The target was a Fido domain-containing protein, possibly just one domain of it: MTIKYLVAKDIIKMNVIQIKRYSPNEPIEVKDLNALEMCVGQLRSSAFGEEVYPSIYEKASILIIQLIKKHPFYSANKRTAFLATYVFLKINGYLLTLNQQESIDLVVDIATYDNDFNQLKCKVINTIKTHTKHI

The starting nanobody, numbered sequentially along its chain, was: DVQLVESGGGLVQAGGSLRLSCAASGFNFSDSEIYWGRQAPGKGREWVSDINPFQGAPYYASSVKGRFTISRDNAKNTLYLQMNNLKPEDTALYYCVKIDLRKNRVREVWGQGTQVTVSS

Structure prediction before any mutation:
């Protein structure tokens, strides 16, 4: 259907601004462009003729998880991942309503989680679902 | 082809106001990340303010928050910085910066800058 997707270029621009705002002495280079392209492209992944991540909530969840875990940038990966996820939802008519502390908790939980990936995915989906409003 | 031309600088007394303009050409302004920066004599470059085209929300360095206001006019391809209650420490060359992505590498394209001098 008509889900609007971010491209790697959008996320690179977000990363540069996050660095300029919050950590201006840190490097502003893409560390692994292939990882970044895979993070963005994975949202459209299909197997056996069906989307692996069919709902907007699943797509947003895999986006934030992969950007945090794959570390495609030298710095500001967590801030960039959250902003990219917020923007992805917003351009599709959804408002992420997490407050600042909830946002930090989500990002830290993803970054420090080292157990089963499906468990992480389910936790993140539930968090996004319960903190998202349709506009 | 990317061009950024700043104007509106000058000499002003402390407490005064100036409005800077950055006229842009050679790229799609409305979806571009452009920010204001400044460089005081003998100091490094400092980010001052940006306005995110995705969200439209302005962001400011703590040193200027409450005194400066950024805006953009996509119809005129122009970025503005309204500077109120100017202080001597605001003395700097002010420039706008476009984030340019060429061959998947991050480059910054700088304008020539406009001098702001605040006398006490």
């Amino acid at each position: 259907m008509t889900i609007k997707y971010l491209v790697a270029k959008d996320i690179i621009k977000m990363n540069v601004i996050q660095i300029k705002r919050y950590s201006p002495n840190e490097p502003i280079e893409v560390k692994d462009l292939n990882a970044l392209e895979m993070c963005v492209g994975q949202l459209r992944s299909s197997a056996f003729g069906e989307e692996v991540y069919p709902s907007i909530y699943e797509k947003a969840s895999i986006l934030i998880i992969q950007l945090i875990k794959k570390h495609p940038f030298y710095s500001a990966n967590k801030r960039t991942a959250f902003l990219a996820t917020y923007v992805f939802l917003k351009i599709n008519g959804y408002l992420l309503t997490l407050n600042q502390q909830e946002s930090i908790d989500l990002v830290v939980d993803i970054a420090t989680y080292d157990n089963d990936f499906n468990q992480l995915k389910c936790k993140v989906i539930n968090t996004i679902k319960t903190h998202t409003k349709h506009i | 082809d990317v061009q950024l031309v700043e104007s509106g600088g000058g000499l002003v007394q402390a407490g005064g106001s100036l409005r800077l303009s950055c006229a842009a050409s050679g790229f799609n302004f409305s979806d571009s990340e452009i920010y204001w920066g400044r460089q005081a004599p003998g100091k490094g470059r400092e980010w001052v303010s940006d306005i995110n085209p995705f969200q439209g929300a302005p962001y400011y360095a703590s040193s200027v928050k409450g005194r400066f206001t950024i805006s953009r006019d996509n119809a005129k391809n122009t970025l503005y910085l309204q500077m109120n209650n100017l202080k001597p420490e605001d003395t700097a060359l002010y420039y706008c910066v476009k984030i340019d992505l060429r061959k998947n590498r991050v480059r910054e394209v700088w304008g020539q800058g406009t001098q702001v001098t605040v006398s006490s």

All structures and effects below came from computer predictions, and none was confirmed by experiment.

The first mutant, E108N, changed a glutamate in the binder's CDR3 loop that formed a salt bridge with the target's Lys20. Computed binding went down sharply, so the starting design remained the template for further mutations. The mutant could not be placed reliably on the target. Asparagine is shorter than glutamate and uncharged, so the likely cause was the loss of the charge pair.

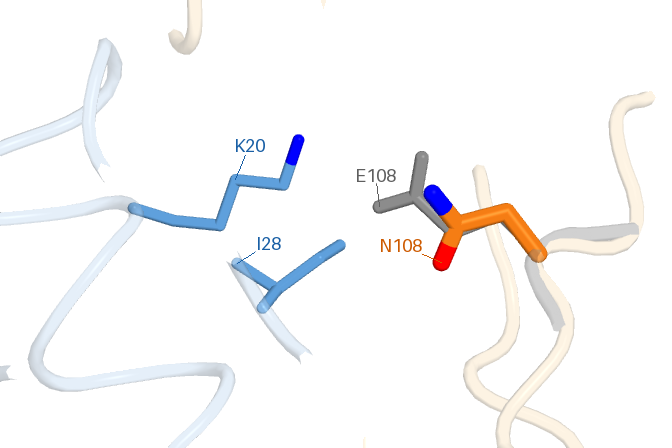
E108N is overlaid on the starting pose near target Lys20 and Ile28, with the old side chain in gray, the new one in orange and target residues in blue. Throughout, dashed lines are the polar contacts of just the one model drawn; the text follows the consensus of the predictions, so the two can differ.

Y35S replaced a CDR1 tyrosine that both lay against target Lys20 and hydrogen-bonded to it. This brought a large drop in computed binding and left no trustworthy picture of the complex. Serine has a hydroxyl too, but it probably could not reach the lysine, and it offered no ring to cover the lysine's carbon chain.

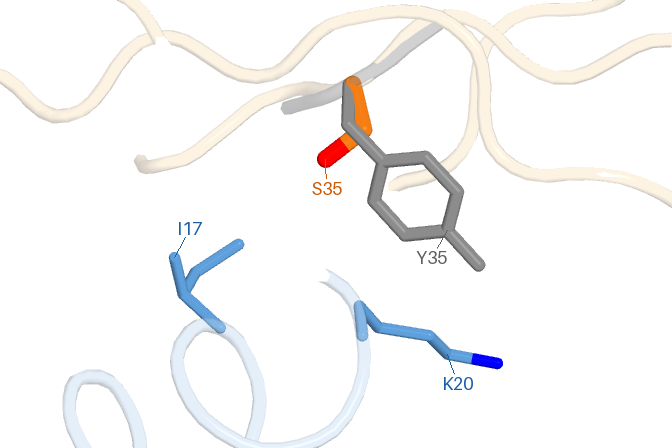
Y35S is shown on the template's pose beside target Ile17 and Lys20.

Y35D+F54Y changed the same tyrosine along with Phe54 in CDR2, which touched the target's Asp10, Met14 and Val87. Computed binding fell steeply, and the prediction gave no dependable placement. Either mutation could have been responsible, though the serine result made the loss of the binder's Tyr35 a reasonable suspect.

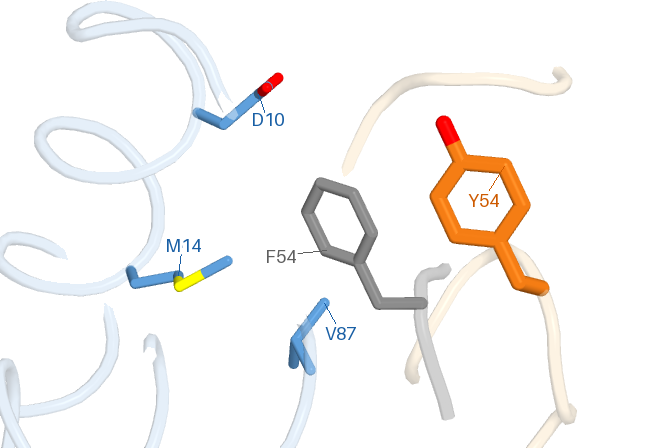
The F54Y half of the pair is laid onto the template's pose near target Asp10, Met14 and Val87.

Q55D+K103G altered Gln55 in CDR2, which rested on target Tyr86, and Lys103 in CDR3, which had no consistent partner. Computed binding went up by a wide margin, and this mutant became the template. Asp55 now touched target Lys90, Gly103 only grazed target Lys9, and the binder's Tyr35 picked up a contact with target Ile17. Adding a negative charge and removing a positive one may have suited this lysine-rich surface, but neither mutation was tried alone, so the credit belonged to the pair.

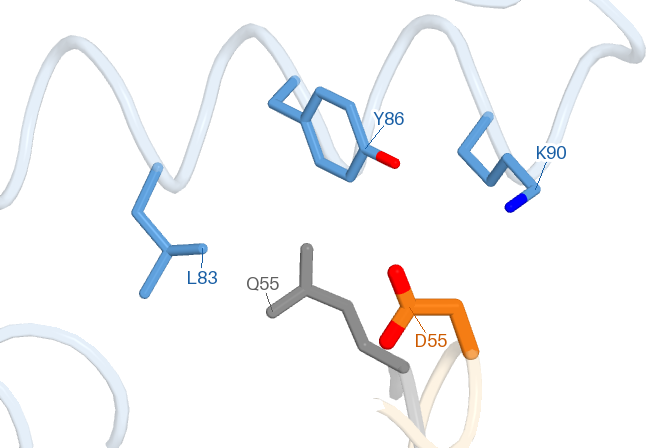
Q55D appears with target Leu83, Tyr86 and Lys90.

F54P put proline in place of the CDR2 phenylalanine, which in the new template contacted target Met14 and Val87. Computed binding went down. Proline kept the Val87 contact but lost Met14, and the binder's Tyr35 no longer touched target Ile17. The smaller residue probably covered less of this hydrophobic patch, and its rigid backbone may also have disturbed the loop.

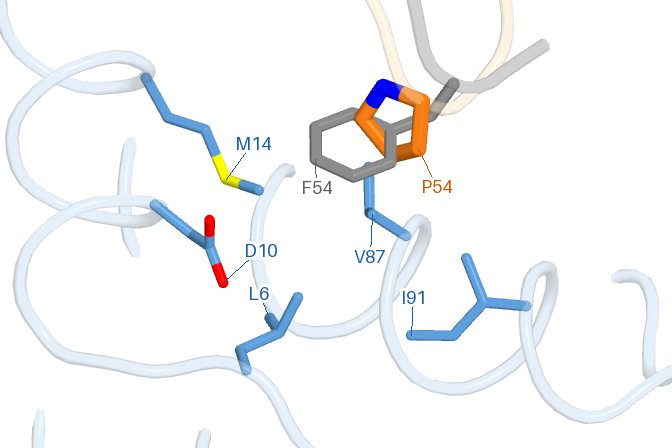
F54P is drawn among target residues including Met14, Val87 and Ile91.

N104Y+R107K made two changes in CDR3, where Asn104 leaned on target Leu33 and Arg107 made no lasting contact with the target. The pair sent computed binding far down. With the binder's position uncertain, there were no contacts to explain the loss or to show which mutation caused it.

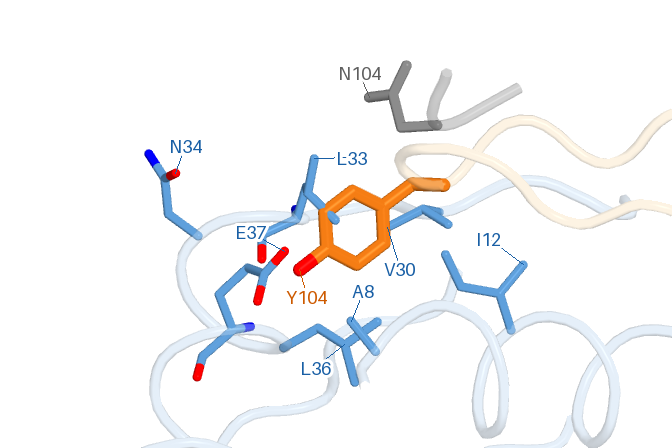
N104Y is superimposed on the template's pose near target Ile12, Leu33 and Glu37.

E33Y exchanged a CDR1 glutamate that lay against target Lys13 for tyrosine. Computed binding rose, and the mutation was carried into the template. Tyr33 settled against target Met14 and Ile17, nonpolar side chains that plausibly suited a ring better than a carboxylate. Elsewhere, the binder's Asp55 shifted its packing from target Lys90 to Tyr86, its Ile99 gained target Lys13, and its Phe54 gave up target Met14.

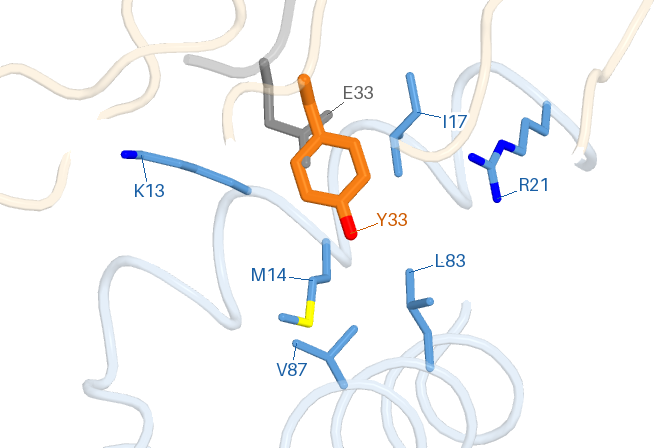
E33Y is shown with nearby target residues, including Lys13, Met14 and Ile17.

Y59P+E108R replaced a CDR2 tyrosine that touched target Arg21 and Tyr22, together with the CDR3 glutamate paired with target Lys20. Computed binding dropped heavily, and no convincing complex emerged. Arginine would have set a positive charge beside the lysine, an explanation consistent with E108N, while proline removed an aromatic contact. Their separate shares of the loss were unknown.

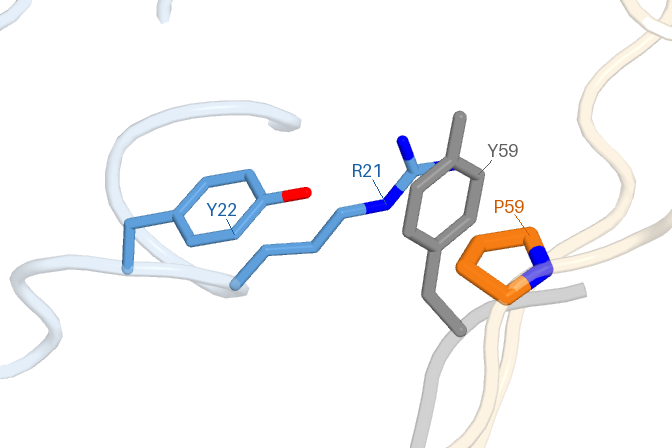
Y59P is pictured next to target Arg21 and Tyr22.

Y33R returned to the CDR1 position where tyrosine now covered target Met14 and Ile17. The result was a steep fall in computed binding, with no reliable fit to inspect. Arginine probably matched the nonpolar patch poorly and may have been repelled by target Lys13 and Arg21. Of the three residues seen here, the predictions preferred the aromatic one to either charge.

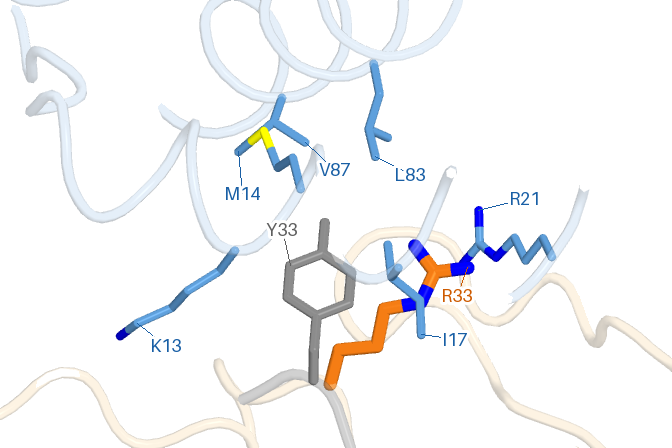
Y33R is placed on the template's pose among target Lys13, Met14, Ile17 and Arg21.

D50Y changed a CDR2 aspartate that touched target Ile17 and Arg21 and formed a salt bridge with the arginine. Computed binding went down a long way, and the binder's placement became doubtful. Tyrosine could not supply the negative charge, and it may have been too bulky for the space.

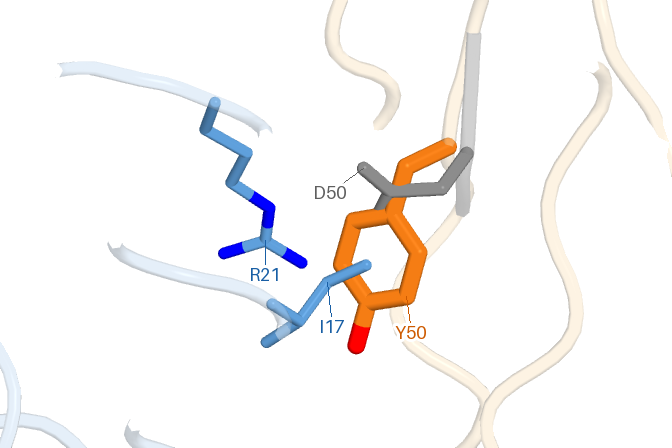
D50Y is overlaid on the template's pose beside target Ile17 and Arg21.

Y59N swapped the CDR2 tyrosine lying against target Arg21 and Tyr22 for asparagine. This lowered computed binding. Asn59 still reached Arg21 but not Tyr22. The binder's Tyr35 and Asp50 both lost touch with target Ile17, and its Asp55 lost a hydrogen bond to target Tyr86, although its Phe54 regained target Asp10 and Met14. These scattered changes suggested that the ring at position 59 helped seat the whole binder.

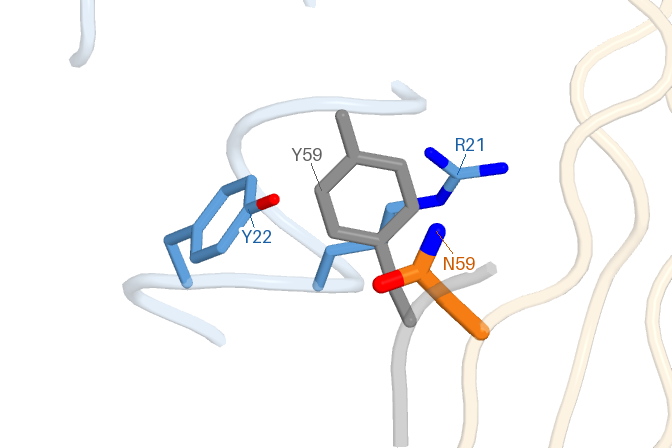
Y59N appears alongside target Arg21 and Tyr22.

N104Y, this time alone, replaced the CDR3 asparagine whose only partner was target Leu33. Computed binding went up, making this mutant the template. Tyr104 kept Leu33, extended to target Lys9 and Ile12, and hydrogen-bonded to target Glu37. It likely helped by covering more surface with its ring while offering a hydroxyl to the acid. That cast suspicion on R107K in the earlier pair, though the template had also acquired E33Y in between, so the comparison was not clean.

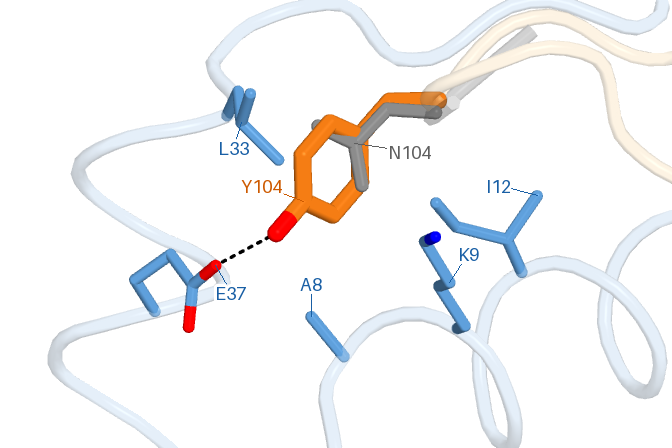
N104Y is drawn with target Ala8, Lys9, Ile12, Leu33 and Glu37.

D50Y was then tried on this template, where the binder's Asp50 still touched target Ile17 and paired with target Arg21. Once more computed binding fell sharply, without a credible arrangement of the two proteins. The same result in two backgrounds strengthened the case for a small, acidic side chain here.

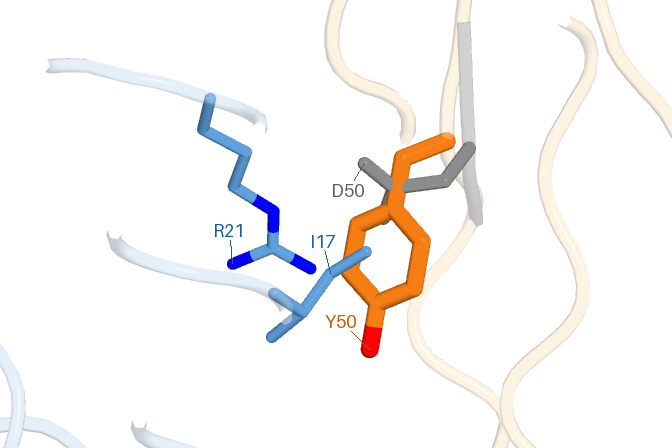
D50Y is laid onto the updated template's pose near target Ile17 and Arg21.

Y35W put tryptophan in place of the CDR1 tyrosine that contacted target Ile17 and Lys20 and hydrogen-bonded to the lysine. Computed binding plunged, and the prediction could not settle where the binder sat. An aromatic ring alone was apparently not enough: tryptophan is larger and lacks tyrosine's hydroxyl.

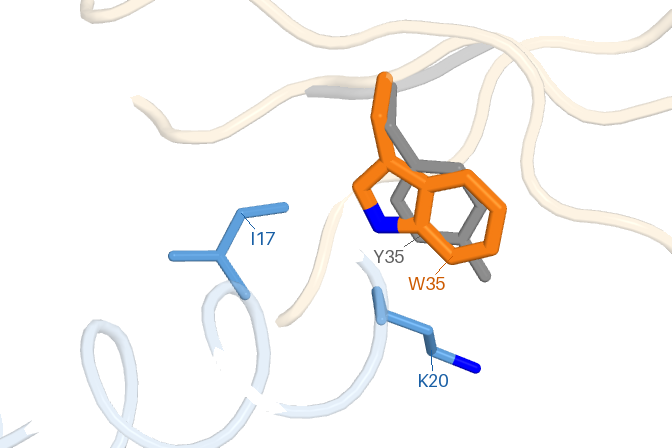
Y35W is superimposed on the template's pose with target Ile17 and Lys20.

Y35V replaced that same partner of target Ile17 and Lys20 with a small, branched side chain. There was another large decrease in computed binding, again with no dependable structure. Valine is hydrophobic, but its side chain is short and cannot hydrogen-bond. Taken with the serine, aspartate and tryptophan mutants, this suggested that the position needed tyrosine's particular combination of reach, shape and hydroxyl.

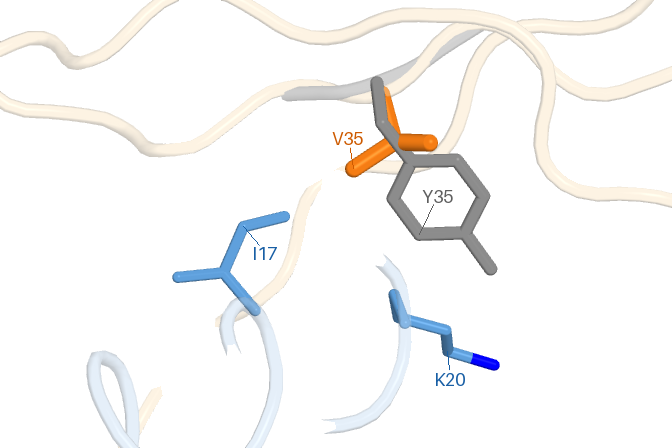
Y35V is shown on the template's pose by target Ile17 and Lys20.

The best design overall carried E33Y+Q55D+K103G+N104Y, and its computed binding was far above that of the start. Its sequence was: DVQLVESGGGLVQAGGSLRLSCAASGFNFSDSYIYWGRQAPGKGREWVSDINPFDGAPYYASSVKGRFTISRDNAKNTLYLQMNNLKPEDTALYYCVKIDLRGYRVREVWGQGTQVTVSS

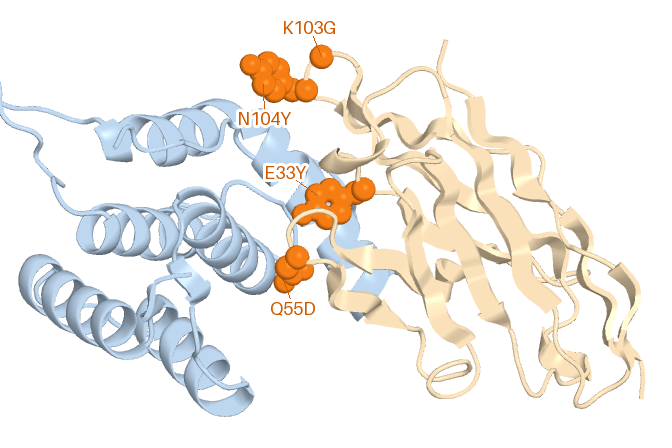
The whole final complex shows the target in pale blue and the binder in pale orange, with side chains that differ from the start as orange spheres.

In this confidently predicted complex, the binder covered a mostly helical surface that mixed positive charges with hydrophobic patches. The predictions favored acidic residues facing the charges, with binder Asp50 at target Arg21 and binder Glu108 at target Lys20. They also favored rings around those two target residues: the binder's Tyr35 on the lysine, Tyr59 on the arginine and framework Trp47, which was never varied, on both.

On the hydrophobic patches, the predictions preferred aromatic binder residues: Tyr33 against target Met14 and Ile17, Phe54 against target Val87 and Ile91, and Tyr104 against target Ile12 and Leu33, with a hydrogen bond to Glu37. The binder's Ile99, Leu101 and Val106 added aliphatic packing, although no alternatives were tested. Its Asp55, hydrogen-bonded to target Tyr86, was favored jointly with Gly103.

The changes to avoid in the binder, according to the predictions, were removing either salt bridge, replacing Tyr35, putting arginine at position 33, and trading the aromatic rings at 54 or 59 for smaller side chains.